The target was a serine hydrolase family protein from Hyphomicrobiales.

Target sequence: MAISDIDVLVAPGWKGGDKDTWHAGWIEKLPHARRVEQRDFETPTLSDWTDEIEKQILLSERPVALVGHSLGALTIAHMADALAKLPVIAAFLVTPPELDGPSTIGPMLTGFQSMPTDPLPVPSFLVASRTDPFASYEFAEACANAWGSELIDAGDAGHINSDSGHGPWPEGLLRFGVLLKRARANI

Starting nanobody, numbered sequentially like the target: QVQLVESGGGLVQPGGSLRLSCAASGSIFDITLMGWYRQAPGKQRELVAHILNFGYTDYADSVKGRFTISRDNAKNTVYLQMNSLKPEDTAVYYCNERSLDDSSVGSFGSGLYYSWGQGTQVTVSS

Here is the predicted structure of the unmutated complex.
Amino acid sequence: MAISDIDVLVAPGWKGGDKDTWHAGWIEKLPHARRVEQRDFETPTLSDWTDEIEKQILLSERPVALVGHSLGALTIAHMADALAKLPVIAAFLVTPPELDGPSTIGPMLTGFQSMPTDPLPVPSFLVASRTDPFASYEFAEACANAWGSELIDAGDAGHINSDSGHGPWPEGLLRFGVLLKRARANI
Amino acid sequence: QVQLVESGGGLVQPGGSLRLSCAASGSIFDITLMGWYRQAPGKQRELVAHILNFGYTDYADSVKGRFTISRDNAKNTVYLQMNSLKPEDTAVYYCNERSLDDSSVGSFGSGLYYSWGQGTQVTVSS
């Protein structure tokens, strides 16, 4: 299965990410890649964000690989039951944030405070950074164990965005290629 | 161990064209990113273009529209077609291959293999 045989849906984080990040580059340069356009990136709710991802998967003409960054990655992880019934072949999850319970000062993130604990029904990679300001590495380990994702240690990589130097991201791209190869072997 | 052999460099007039080739041998991994970097005297080595064997291509802004990277997977050879050459394109051009061991994805910096060619000189001069 060539990369031109799949749709790549990119779920960015809170505020939509910036144009200089690696996933913006993937949208521009991959044959069938697009951003999931949320109605409101400033005041996300879990139900709105999962509903739009599901809608976009259903509109896709090809098998879908999901790519999530930050809050987008966490959104995808909440969709385990839905993804079992959709034409999704893989999930590439980058730096999901640790959003704690009722003491958190972030009411715009309605529904996101609980870590999802269901295993994903597709091959998945979780890329984590040891210096992520929004999640401990121990949180990422717990996510990978719960979701059945292969945990990938990016080292001291910040939040893996343009501020951390992740415009071009060859190591991420190579790992996405491996994920797609593994997804192909499962079908 | 991957070995990279570049060819096709030389002296050309401004506005001219050259085609670089890089033949790779000894690659054992299915996922490879090959490309071209260049280094002018006194400057840092910089990316020119790279190509993933699954069809992703990327270019430095300074060469977009003038340079085209392509790959023949059967020959493990990458080509750089360089058109509309300018004096600022003068540099040593190095082929690079990056590959990843499928079984060792779990840490950045492990399972990743890098190979560099010896370089080929491109000189754009009137």

All structures and binding outcomes here were computed, and none was measured.

## Mutant 1: L52Y and Y114W

Predicted binding was stronger with L52Y in CDR2 and Y114W in CDR3, and this became the working design. The leucine had packed against target L173. Tyrosine also reached target P170 and L174 and hydrogen-bonded to the P170 backbone. Position 114 only grazed target E171 before and after, so the wider coverage at 52 seemed the likelier cause, though neither substitution was tested alone.

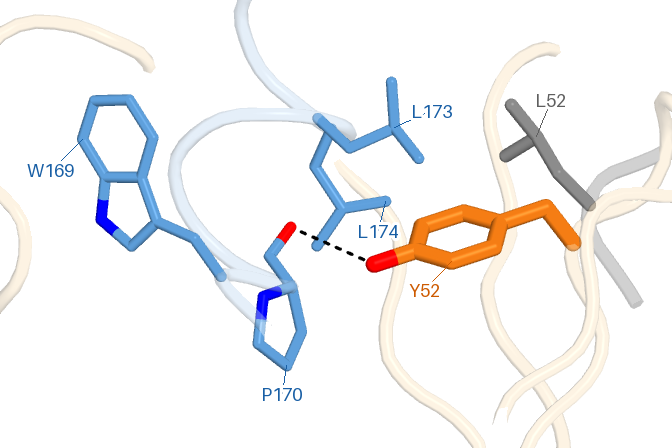
L52Y near target P170, L173 and L174, with the old side chain gray, the new one orange and target residues blue. Throughout, dashed lines are the polar contacts of just the one model drawn; the discussion ignores those that don't recur across predictions.

## Mutant 2: T32Y and F108S

Combining T32Y in CDR1 with F108S in CDR3 ranked far lower, and the working design was kept. No reliable pose emerged. Binder T32 had hardly touched the target, whereas F108 had lain against target V127, I152, A154, W169, E171 and R175. A small polar serine probably could not fill that space, although the new tyrosine may also have interfered.

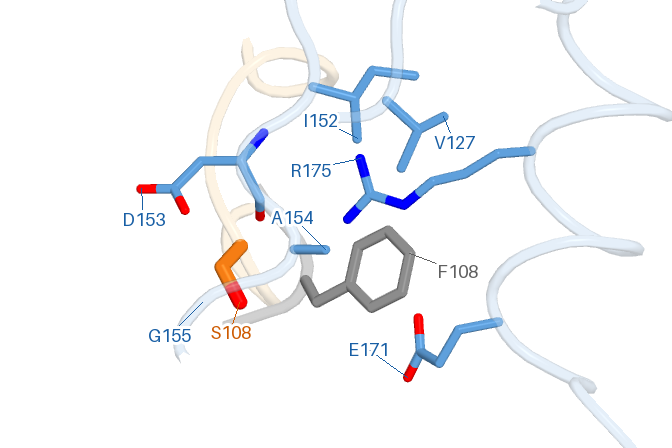
F108S with target V127, I152, A154, E171 and R175.

## Mutant 3: Y52W and S107G

Y52W with S107G in CDR3 made predicted binding much weaker and was dropped. Tryptophan still covered target P170, L173 and L174 but lost the hydrogen bond, and binder D58 lost its salt bridge to target K29. Glycine kept the backbone hydrogen bond from position 107 to target R175. The larger ring may have disturbed the fit of CDR2.

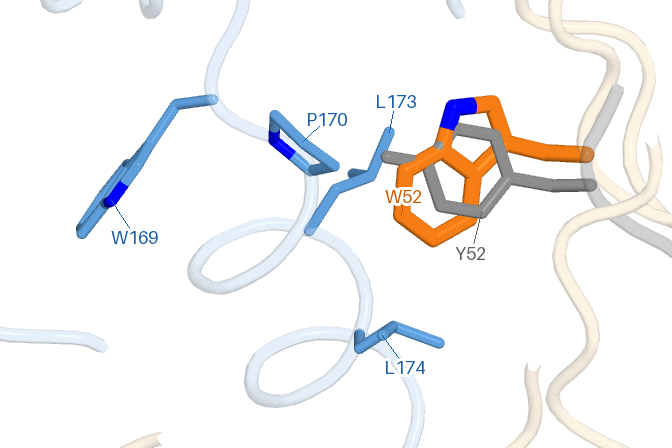
Y52W beside target P170, L173 and L174.

## Mutant 4: R98S and V105I

The CDR3 pair R98S and V105I ranked lower and was not kept. Serine gave up the arginine's salt bridge to target E171, which may have outweighed removing a positive charge near target R175. Isoleucine preserved the valine's packing on target F125 and V178 and also reached E150.

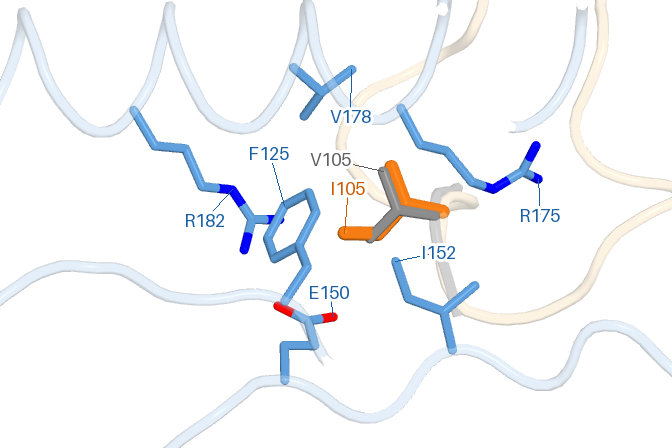
V105I among target F125, E150, R175 and V178.

## Mutant 5: N53F

N53F in CDR2 strengthened predicted binding and joined the working design. Asparagine had made no lasting contact, while phenylalanine lay across target L174, G177 and V178. Glycine leaves room on a helix surface, which plausibly suited a flat hydrophobic ring. The gain came even though binder Y52 lost its hydrogen bond to target P170.

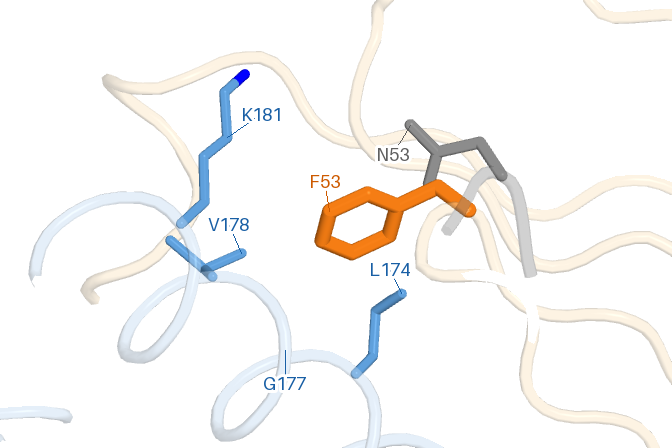
N53F with target L174, G177, V178 and K181, the old binder laid onto the new pose.

## Mutant 6: L33V and F53G

Predicted binding was far weaker with L33V in CDR1 and F53G, so both were discarded. Valine packed on target L174, which leucine had only brushed, but glycine lost all the ring's contacts. Binder I31 and Y52 also came off L174. Uncovering this hydrophobic patch was the likely cost.

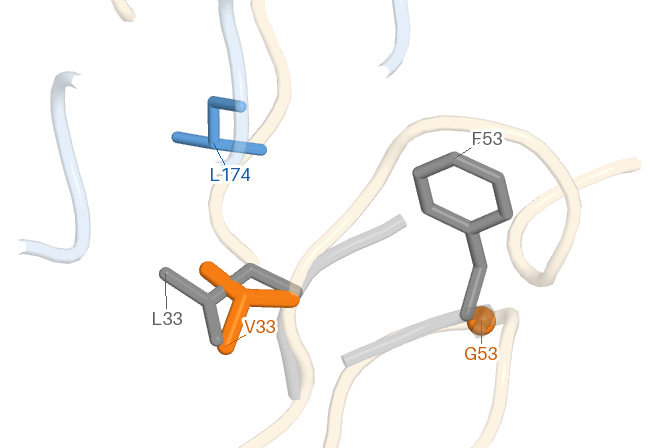
F53G and L33V with target L174, the old binder laid onto the new pose.

## Mutant 7: R98V and L100Y

R98V and L100Y, both in CDR3, ranked far below the working design, which stayed. Valine removed the salt bridge to target E171. Tyrosine hydrogen-bonded to target R175 and traded the leucine's L174 contact for V178, while binder V105 lost its hold on target F125, R175 and V178. Either the missing charge or crowding by the tyrosine could have been responsible.

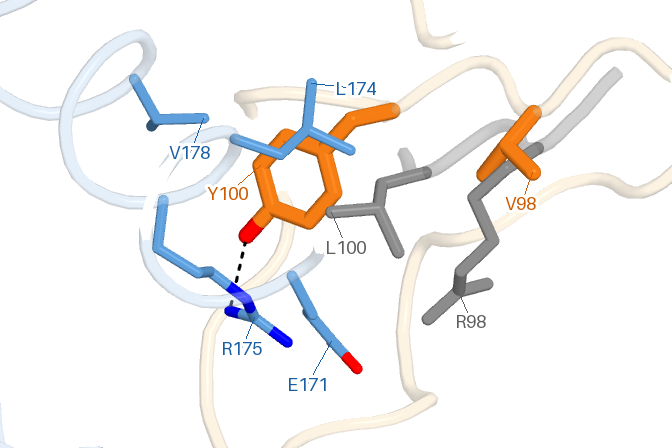
L100Y and R98V near target E171, L174, R175 and V178.

## Mutant 8: L33I

L33I left the ranking about the same and was not adopted. Isoleucine packed on target L174, where leucine had been marginal. Binder R98 lost both its salt bridge to target E171 and its closeness to R175, suggesting that the bridge was not indispensable.

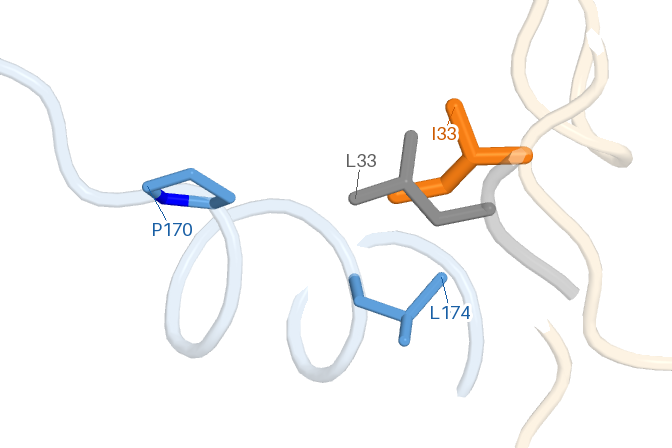
L33I beside target P170 and L174.

## Mutant 9: F53L and G106W

With F53L and the CDR3 substitution G106W, the design ranked far lower and was set aside. Its placement on the target was uncertain. Binder G106 had paired backbone to backbone with target D153, an approach that probably left little room for tryptophan. Losing the ring at 53 may have added to the damage.

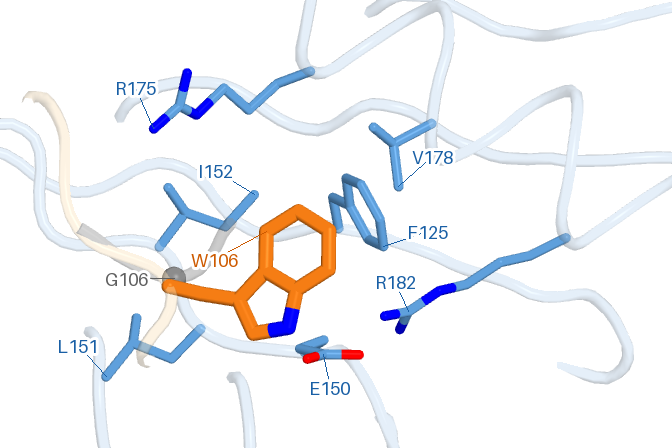
G106W with target F125, E150, I152 and R175.

## Mutant 10: F53I and D58Y

The CDR2 substitutions F53I and D58Y greatly weakened predicted binding, and neither was retained. Isoleucine did not keep the ring's contacts with target L174, G177 and V178, so hydrophobicity alone appeared insufficient. Tyrosine lost the aspartate's salt bridge to target K29 and found no steady partner. The two losses could not be separated.

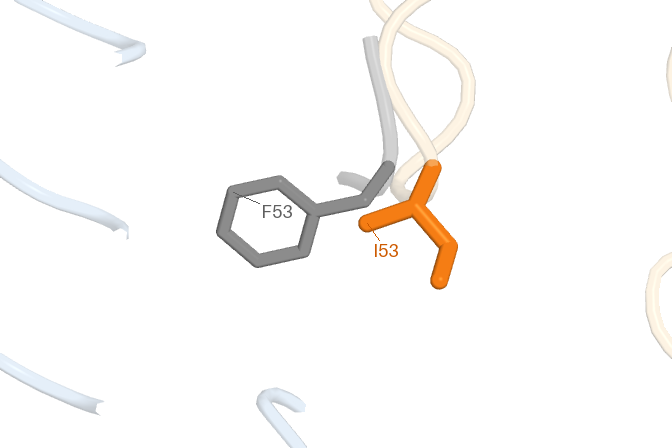
F53I with the old binder laid onto the new pose and no target residue close enough to draw.

## Mutant 11: F54H

On its own, F54H in CDR2 ranked far lower, leaving the working design unchanged. Phenylalanine had packed on target I3, L173 and G177. Histidine instead lay against target K29, with a backbone hydrogen bond, and the pose shifted, taking binder I31 off target L174 and V178. The more polar ring apparently suited the hydrophobic site poorly.

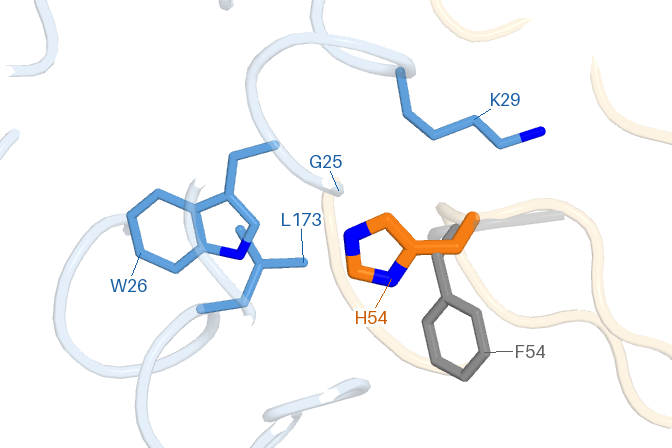
F54H near target W26, K29 and L173, the old binder laid onto the new pose.

## Mutant 12: S107G

S107G alone made little difference to predicted binding and was not carried forward. The hydrogen bond to target R175 used the binder's backbone, so it survived without the serine side chain. This pointed to Y52W as the main problem in mutant 3, although the working design had since changed.

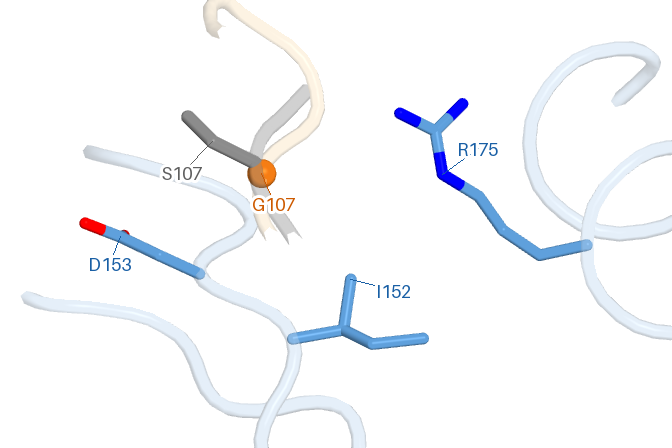
S107G with target I152, D153 and R175.

## Mutant 13: Y56H and V105A

Predicted binding became much weaker with Y56H in CDR2 and V105A, and the pair was dropped. The model could not place this mutant with confidence. Binder Y56 had covered target K29, L30 and L173, and V105 had rested on target F125 and V178. Shrinking both side chains presumably removed nonpolar packing in both loops.

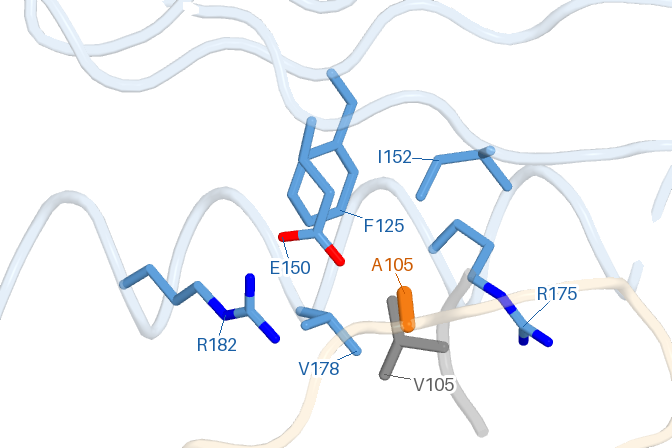
V105A among target F125, R175 and V178.

## Mutant 14: G109K and G111D

G109K and G111D in CDR3 ranked higher, and both entered the working design. Neither position touched the target steadily before or after, so contacts did not explain the gain. Replacing flexible glycines might have steadied the loop around binder F108.

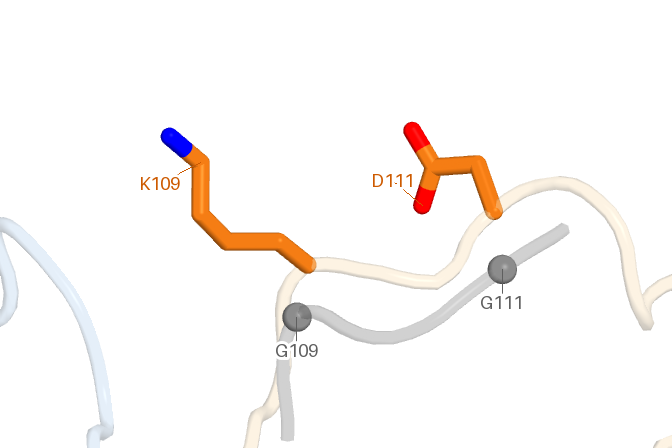
G111D and G109K with the old binder laid onto the new pose and no target residue close enough to draw.

## Mutant 15: F54R and F108L

The mutant carrying F54R and F108L ranked far lower and was not kept. It gave no dependable pose. Arginine brought charge to a position that had faced hydrophobic target I3 and L173, and leucine replaced the ring that had rested on target I152, A154, W169, E171 and R175. Either change could have unseated the binder.

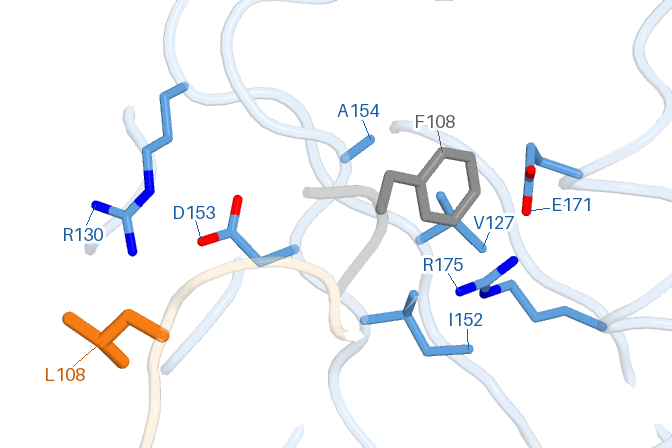
F108L with target I152, A154, E171 and R175, the mutant laid onto the earlier design's pose.

## Mutant 16: Y52F

Y52F gave weaker predicted binding, so tyrosine stayed. Phenylalanine kept the packing on target L173 and L174 and added P170. The tyrosine's hydrogen bond had already disappeared in mutant 5, so the contacts offered no clear reason for preferring the hydroxyl.

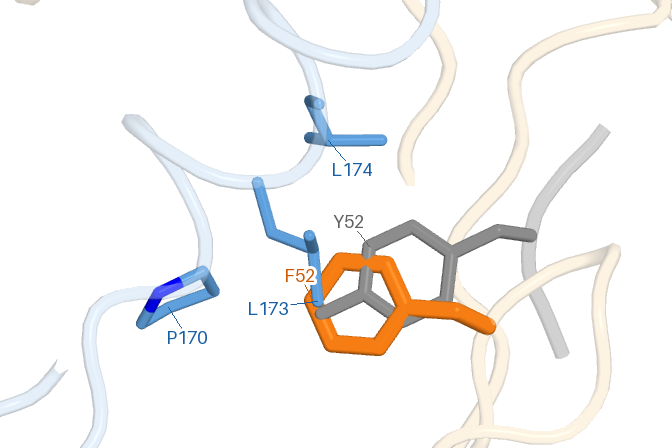
Y52F beside target P170, L173 and L174.

## The final design and the target's preferences

Mutant 14 was the best overall, carrying L52Y, N53F, G109K, G111D and Y114W. It ranked far above the start, with a confidently predicted interface.

Final sequence: QVQLVESGGGLVQPGGSLRLSCAASGSIFDITLMGWYRQAPGKQRELVAHIYFFGYTDYADSVKGRFTISRDNAKNTVYLQMNSLKPEDTAVYYCNERSLDDSSVGSFKSDLYWSWGQGTQVTVSS

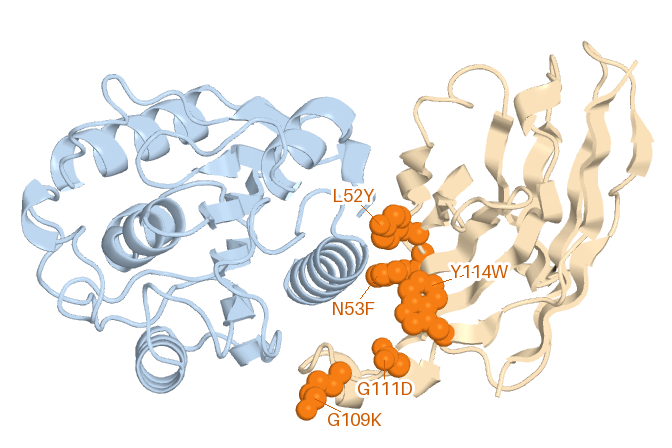
The final complex, with the target pale blue, the binder pale orange and side chains that differ from the start as orange spheres.

The predictions favored aromatic CDR2 residues over the target's hydrophobic helix face at L173, L174, G177 and V178: tyrosine at binder 52 and phenylalanine at 53 and 54, where single substitutions gave the clearest evidence. Paired substitutions supported keeping binder Y56 against target L30, a medium-sized hydrophobic residue at 105 against target F125, glycine at 106 beside target D153, and phenylalanine at 108 against target I152 and W169.

The best design also paired binder D30, D58 and R98 with target K181, K29 and E171, respectively, though no salt bridge was tested in isolation. Binder positions 33 and 107 tolerated conservative changes, and lysine at 109 with aspartate at 111 was favored without direct contact. The predictions argued against polar residues at 54 and, less directly, against tryptophan at 52 or 106 and smaller side chains at 53 or 108.